Mutating a minibinder against an iron-only hydrogenase system regulator

The target is a bacterial iron-only hydrogenase system regulator, possibly just one domain of it.

Target sequence: MDTRIALIGIVLSSNDSVDELNHLLSQYREYIIGRMGLPYREKGISIISVAIDAPGDVISALSGKLGMLPGVSTKTIYAKTPEMPAEKTLTETHKTAPKNAQENTSEKEVGTHL

Starting binder sequence: DIIEIIIEILLESIKSILREYGIDLNIDEFILEYTYEEGDWVVFRLKDPDGKYPFRVYISKKFLKEIMEEQ

In silico complex, binder last:
């Protein structure tokens, strides 16, 4: 049905969850376009980026499960796709004013350069 | 090259995290060491020129086939 592309940034601050994290990513492998990993020893972290093409519920479930792992932080960035009505214009809350129409009109927010 | 485009997309997420953590690392300088296949993935092993930060990129074989067919 409707799928979205998202970039899930993942920061591992310990090795305790590596096997579980890899297990979760394997469970969602059919939706994952690509991923990359960068161990950054100077701060004791590993940085992982995952590009996923899946329904919004699937993206949220993976992101949530990853974020529940000990020593794992996630940040999800959703690509602006035509299937945005589920976000109800509160996709970004930097401005407290509800921009409910903004999401629908943002198909042309900046000349479709995305 | 389609593979380069996929890698660049993934790099944007990593660059965002690097910026958020205040890490000054230029991953655009990483060098491809070798490529191999593992299960459903084509794996690209990259390395910082100074040899400090190994970096792996996994690209879905399914997605690659779809893109390659797009010509």
């Amino acid at each position: 049905m409707d799928t979205r592309i998202a970039l899930i940034g993942i920061v591992l601050s310990s090795n305790d969850s590596v096997d579980e994290l890899n297990h979760l990513l394997s469970q969602y492998r059919e939706y994952i376009i690509g991923r990359m990993g960068l161990p950054y020893r100077e701060k004791g972290i590993s940085i992982i980026s995952v590009a996923i093409d899946a329904p919004g519920d699937v993206i949220s479930a993976l992101s949530g499960k990853l974020g529940m792992l000990p020593g794992v932080s996630t940040k999800t960035i959703y690509a602006k796709t035509p299937e945005m009505p589920a976000e109800k214009t509160l996709t970004e809350t930097h401005k407290t004013a509800p921009k409910n129409a903004q999401e629908n009109t943002s198909e042309k927010e900046v000349g479709t350069h995305l | 090259d389609i593979i380069e485009i996929i890698i660049e997309i993934l790099l944007e997420s990593i660059k965002s995290i690097l910026r958020e953590y205040g890490i000054d690392l230029n991953i655009d300088e990483f060098i491809l060491e070798y490529t191999y296949e593992e299960g459903d993935w084509v794996v690209f092993r990259l390395k910082d020129p100074d040899g400090k930060y190994p970096f792996r990129v996994y690209i879905s074989k399914k997605f690659l086939k779809e893109i390659m067919e797009e010509q």

All structures and binding effects described here are computed predictions, and none has been measured.

Variant 1. Tyr58Trp is predicted to perform on par with the baseline, which is the starting binder. Position 58, in the binder's third strand, forms a backbone hydrogen bond with target Arg35 and lies against that residue. Tryptophan keeps both interactions, while the pose shifts and binder Tyr21 reaches target Ile45. A backbone bond needs no particular ring, which may explain the tolerance.

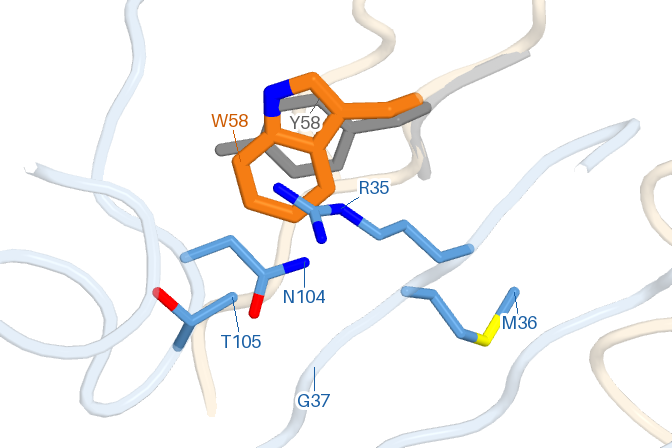
Tyr58Trp near target Arg35, Met36 and Gly37, with the old side chain in gray, the new one in orange and target residues in blue. In every panel, a dashed line is a polar contact in that particular model; the discussion ignores those that don't recur across predictions.

Variant 2. Next is Arg56Ser, which leaves predicted binding essentially unchanged. Arg56, in the same strand, pairs its backbone with that of target Gly37. Serine loses this hydrogen bond and only grazes target Arg35, Met36 and Gly37, while binder Tyr21 again meets target Ile45. Neither the long side chain nor this bond seems essential.

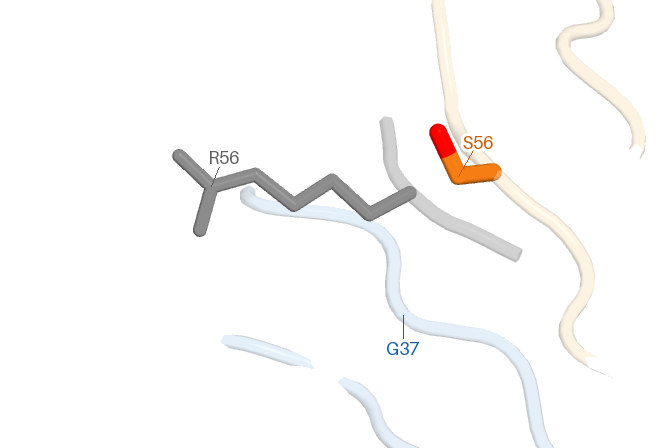
Arg56Ser beside target Gly37.

Variant 3. For Leu11Phe, the predicted direction of binding is flat. Leucine and phenylalanine both rest against target Met36 from the binder's first helix, though neighboring Leu10 loses its backbone hydrogen bond to target Ser49. The larger hydrophobic side chain fits but finds no new partner.

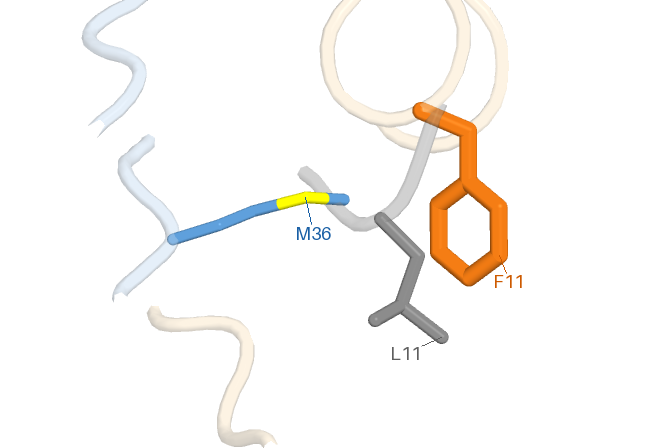
Leu11Phe with target Met36.

Variant 4. With Ser16Thr, the modelled binder appears to hold the target just as tightly. Ser16, in the first helix, only brushes target Lys75 and Ile77. Threonine, larger by a methyl group, settles against Lys75 in a shifted pose, but this contact is apparently too minor to matter.

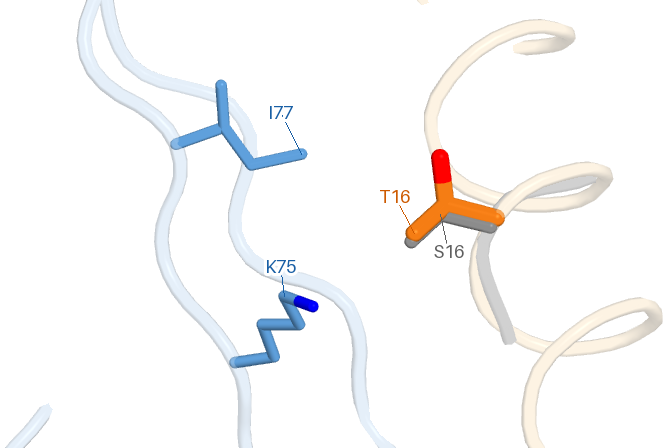
Ser16Thr near target Lys75 and Ile77, with the old binder laid onto the new pose.

Variant 5. For Leu11Asp, we expect binding on par with the baseline's. The short, charged aspartate gives up most of leucine's contact with target Met36. The pose moves, bringing binder Tyr21 against target Ile45 and binder Tyr53 against target Glu42. Since both phenylalanine and aspartate are tolerated, position 11 probably lies at the rim of the interface.

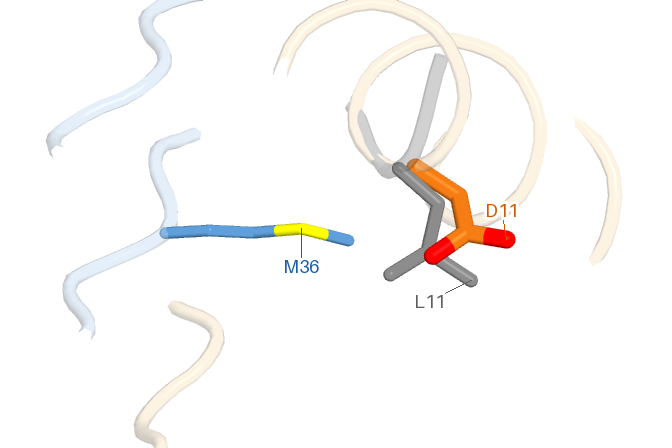
Leu11Asp and target Met36, with the old binder overlaid on the new pose.

Variant 6. Leu10Phe + Ile14Lys + Lys52His + Arg56Met brings a decline in predicted affinity. In the baseline, Leu10 nestles among target Gly34, Arg35, Met36, Ser49, Val50 and Ala51, and Ile14 covers target Met36, Ile47 and Ser49. Loop residue Lys52 skims target Glu42, and Arg56 pairs with target Gly37. The variant cannot be placed reliably, so its contacts are unknown. Crowding at position 10 or a buried charge at 14 could be responsible, but neither is tested alone.

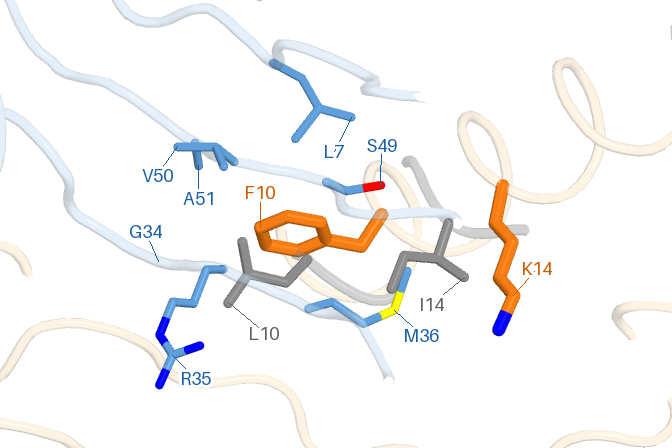
Leu10Phe and Ile14Lys, with target residues including Met36, Ser49 and Ala51.

Variant 7. Ser13His is predicted to perform far better than the baseline. Ser13, in the first helix, touches target Leu7 and hydrogen-bonds to target Ser49. Histidine keeps both interactions and also lies against Ser49. The pose shifts, and binder Leu10 gives up its contacts with target Gly34 and Val50 and its backbone bond to Ser49. The ring probably fills space that serine leaves open while still supplying a polar partner. This variant becomes the baseline.

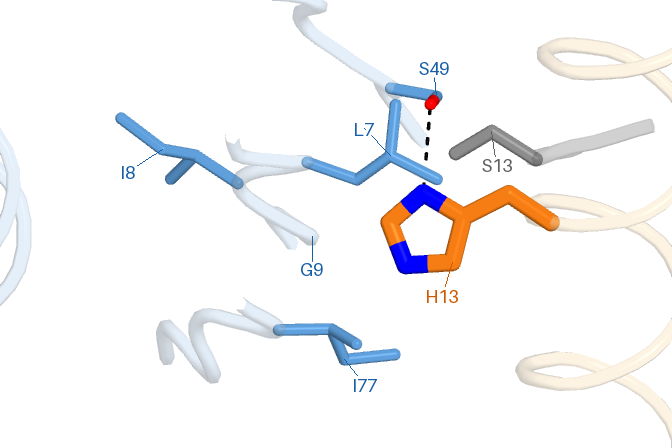
Ser13His with target Leu7, Ile8, Gly9, Ser49 and Ile77.

Variant 8. Turning to Ile5Glu, the model sees no real change in binding. Position 5, early in the first helix, has no lasting contact with the target as either isoleucine or glutamate. That probably explains why even a switch from hydrophobic to charged goes unnoticed.

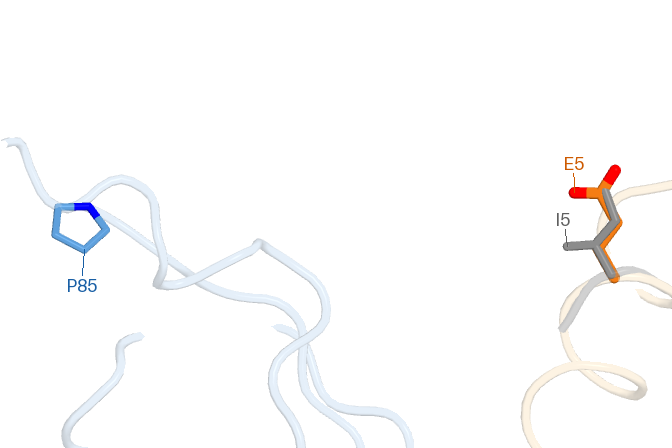
Ile5Glu, shown with target Pro85.

Variant 9. For Glu4Gln, predicted binding trends neither up nor down. The mutation removes a negative charge from the first helix while keeping the side chain's size. The pose shifts, but neither residue engages the target consistently, so this charge seems to contribute little.

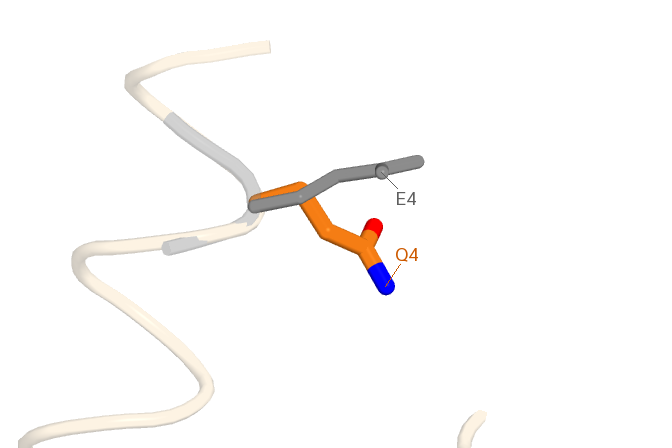
Glu4Gln, with no target residue close enough to draw.

Variant 10. With Leu10Lys + Leu11Glu + Leu18Val + Arg56Tyr, the binder is predicted to bind far less tightly. In the baseline, Leu10 contacts target Arg35, Met36 and Ser49, Leu11 contacts Met36, and Leu18 contacts Ile47, while Arg56 now only skims the target. No dependable pose emerges for the variant. Position 11 has already accepted an acid, so a charge at the more enclosed position 10 is a likelier culprit, though the shortened side chain at 18 and the tyrosine at 56 may contribute.

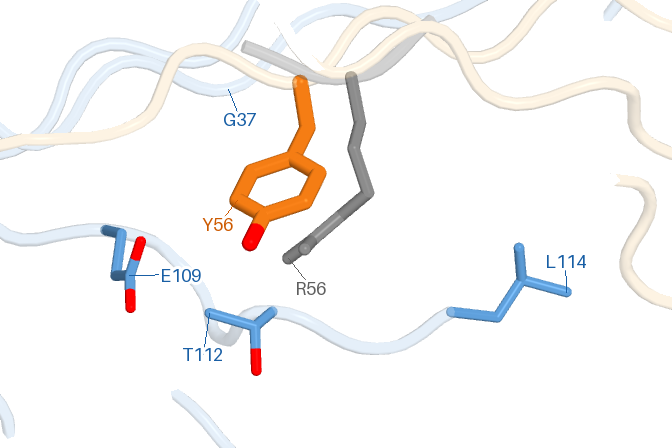
Arg56Tyr with target Gly37, Glu109, Thr112 and Leu114.

Variant 11. Tyr58Glu is expected to bind about as well as the baseline. Glutamate keeps the backbone bond and contact with target Arg35 and adds a salt bridge to it. However, tyrosine's hydrogen bond to the backbone of target Leu114 is lost, and binder Arg56 comes close to the like charge of Arg35. These effects may cancel, and exposed salt bridges often add little in any case.

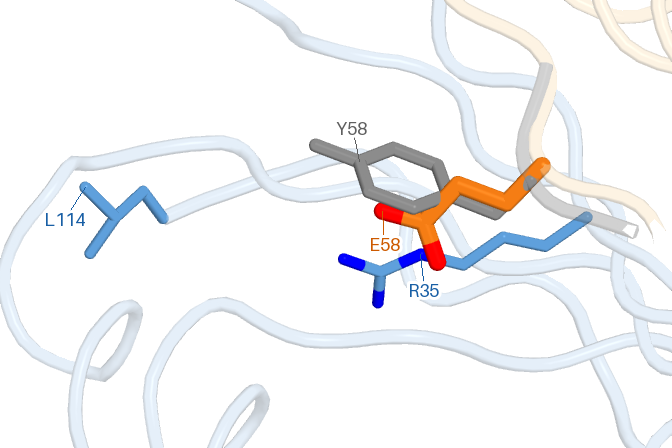
Tyr58Glu with target Arg35 and Leu114.

Variant 12. Asn26Asp shows no departure from the baseline in predicted affinity. Position 26 sits in the loop after the binder's first helix, and neither the amide nor the similarly sized acid makes a stable target contact. The added charge appears to have nothing on the target to act on.

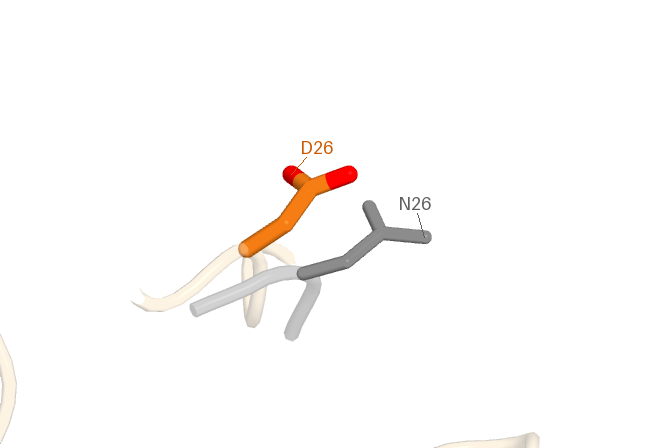
Asn26Asp, with no target residue within drawing range.

Variant 13. Leu18Gln + Tyr53Trp + Phe55Gln + Arg56Ser is predicted to perform far worse than the baseline. Gln18 largely loses leucine's hold on target Ile47. Trp53 spreads from target Tyr40 onto Leu38, Pro39 and Glu42, and Gln55 puts a polar amide against target Met36 and Leu38, where phenylalanine lay. Ser56, harmless alone in the starting binder, makes only glancing contact. Binder Leu10 and Ile23 also reach target Gly34 and Ile45, respectively. Poorer hydrophobic cover at 18 and 55 plausibly outweighs the added contacts, although the effects cannot be separated.

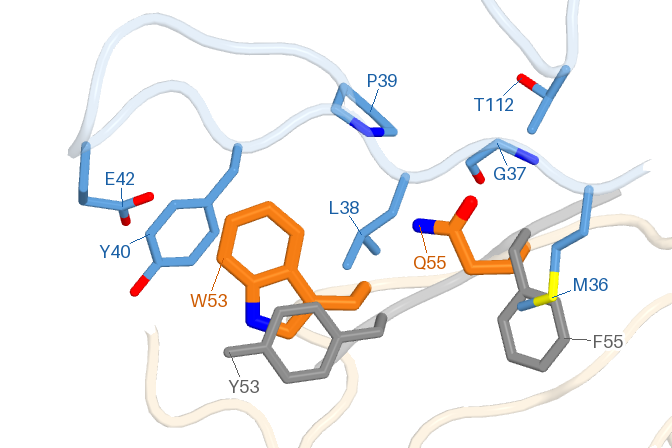
Tyr53Trp and Phe55Gln beside target residues including Met36, Leu38, Tyr40 and Glu42.

Variant 14. Next comes Ile5Leu + Ile14Leu + Tyr58His + Ile59Thr, which hurts predicted binding. Position 5 stays out of contact. Leu14 keeps target Met36, Leu38 and Ile47 but loses Ser49, and His58 keeps target Arg35 but loses the bond to Leu114. Thr59 gains a hydrogen bond to the backbone of target Ile33, while binder Ser60 loses both its backbone pairing and its contact with that residue. Disturbed strand pairing or a poorer fit at 14 may explain the decline, which new contacts from binder Ile6 and Leu10 do not prevent.

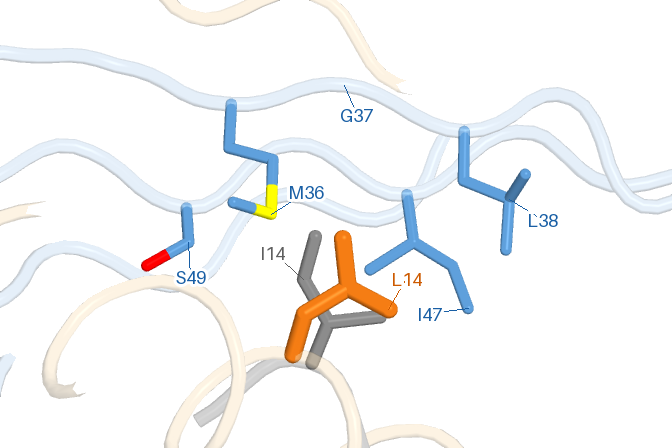
Ile14Leu with target Met36, Gly37, Leu38, Ile47 and Ser49.

Variant 15. For Ile6Phe + Leu10Met + Ile14Ser + Phe55Met, predicted binding moves sharply downward. Phe6 reaches target Ile33, Gly34 and Ala51, where isoleucine only brushed Ile33, and both methionines keep their predecessors' partners. Ser14, however, loses target Leu38 and Ile47 and scarcely reaches Met36 and Ser49. Binder Leu11 also leaves target Met36, while binder Tyr53 gains a hydrogen bond to target Glu42. A gap in the hydrophobic center at position 14 is the most evident explanation, though the other mutations may share the cost.

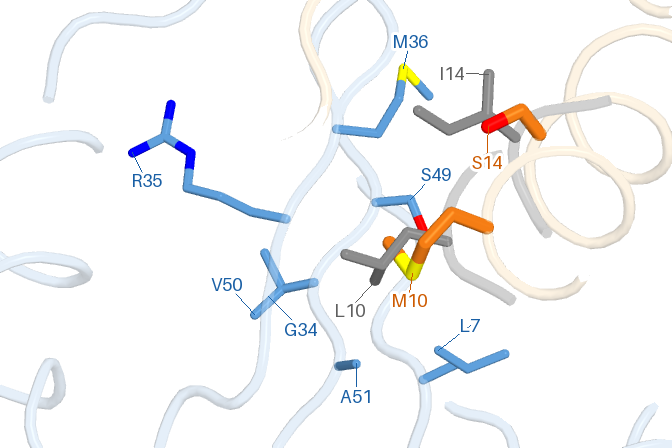
Leu10Met and Ile14Ser, with target residues including Arg35, Met36 and Ser49.

Variant 16. With Tyr21Gln + Asp24Ile + Asn26Asp + Pro54His, the modelled binder appears to bind more tightly. Gln21, at the end of the first helix, gives up tyrosine's contacts with target Val11 and Ile45. Loop positions 24 and 26 remain out of steady contact. His54, in the third strand, lightly touches target Gly37, Leu38 and Pro39, which proline did not, and binder Tyr53 gains a hydrogen bond to target Glu42. Removing proline might relax the strand, but the contacts do not clearly explain the gain. Only Asn26Asp has been tried alone, without effect. All four mutations enter the baseline.

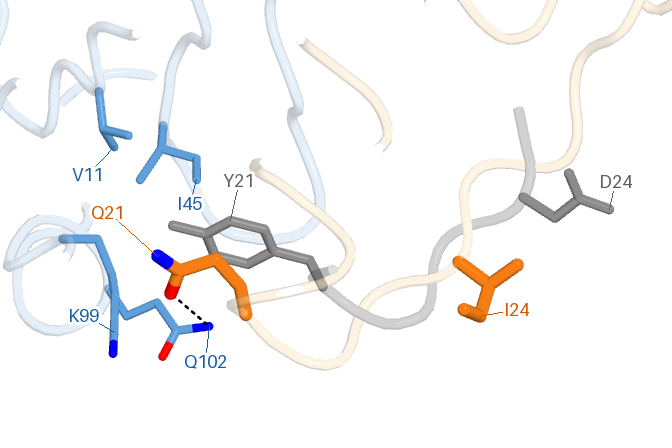
Tyr21Gln and Asp24Ile with target Val11, Ile45, Lys99 and Gln102.

Variant 17. For Ile67Leu, we expect binding to match the baseline's. Position 67 is in the binder's second helix and has no persistent target contact before or after, although the pose shifts. Exchanging one hydrophobic isomer for another away from the interface seems to matter little.

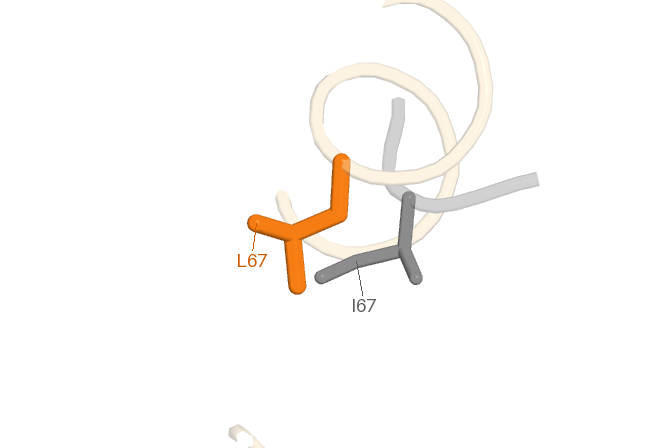
Ile67Leu, with no target residue near enough to show.

Variant 18. Ile6Met lowers predicted affinity relative to the baseline. Ile6, in the first helix, only grazes target Ile33, and the longer, more flexible methionine makes similarly faint contact with Ile33 and Ala51. The pose shifts and binder Leu25 meets target Leu38. These small changes do not account for the decline, and the baseline keeps isoleucine.

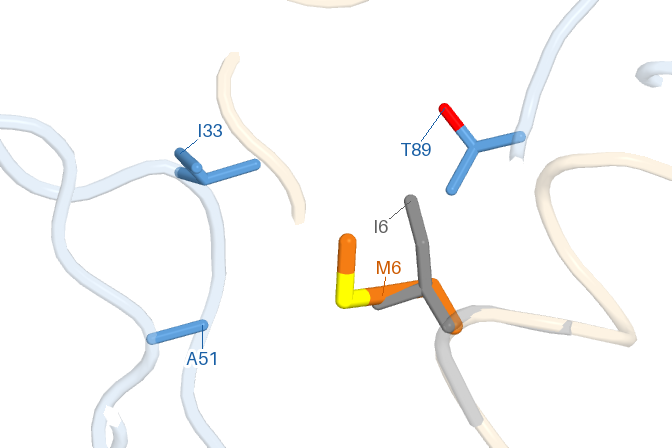
Ile6Met near target Ile33, Ala51 and Thr89, with the old binder superimposed on the new pose.

The best design overall is variant 16, which carries Ser13His + Tyr21Gln + Asp24Ile + Asn26Asp + Pro54His. It is predicted to bind far better than the starting binder, and its interface is modelled with confidence.

Final binder sequence: DIIEIIIEILLEHIKSILREQGIILDIDEFILEYTYEEGDWVVFRLKDPDGKYHFRVYISKKFLKEIMEEQ

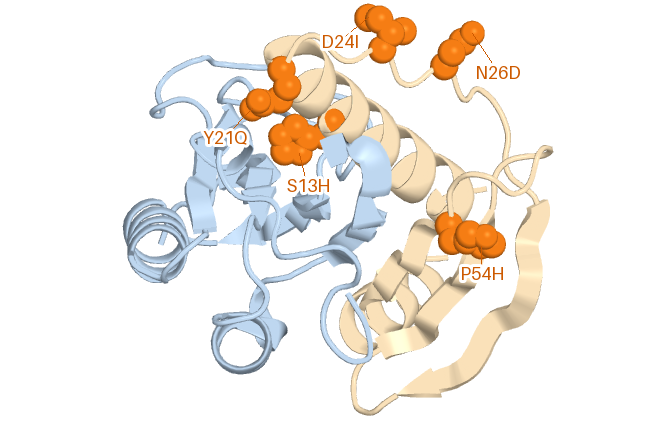
The whole final complex, with the target in pale blue, the binder in pale orange and side chains that differ from the start as orange spheres.

The predictions favor a binder that covers the target's strands with a hydrophobic helix face. Binder Leu10, Ile14, Ile17 and Leu18, together with Tyr53 and Phe55, cover a surface that includes target Met36, Leu38, Tyr40 and Ile47. The clearest single preference is for histidine over serine at binder position 13, where the ring lies against target Leu7, Ile8 and Ser49 and hydrogen-bonds to Ser49.

Alongside the helix, the favored design pairs the backbone of binder Arg56, Tyr58 and Ser60 with target Gly37, Arg35 and Ile33, with considerable freedom of side chain at 56 and 58. Salt bridges join binder Glu20, Asp40 and Lys52 to target Lys75, Arg29 and Glu42, respectively, though none is tested alone. Binder positions 4, 5, 11, 16, 26 and 67 tolerate the single mutations tried.

The predictions argue against methionine at binder position 6. They also disfavor charges at 10 or 14, a small polar residue at 14, polar residues at 18 and 55, and loss of the pairing at Ser60, although these warnings all rest on combined mutations. Extra contacts at the rim do not appear to make up for a weakened hydrophobic center.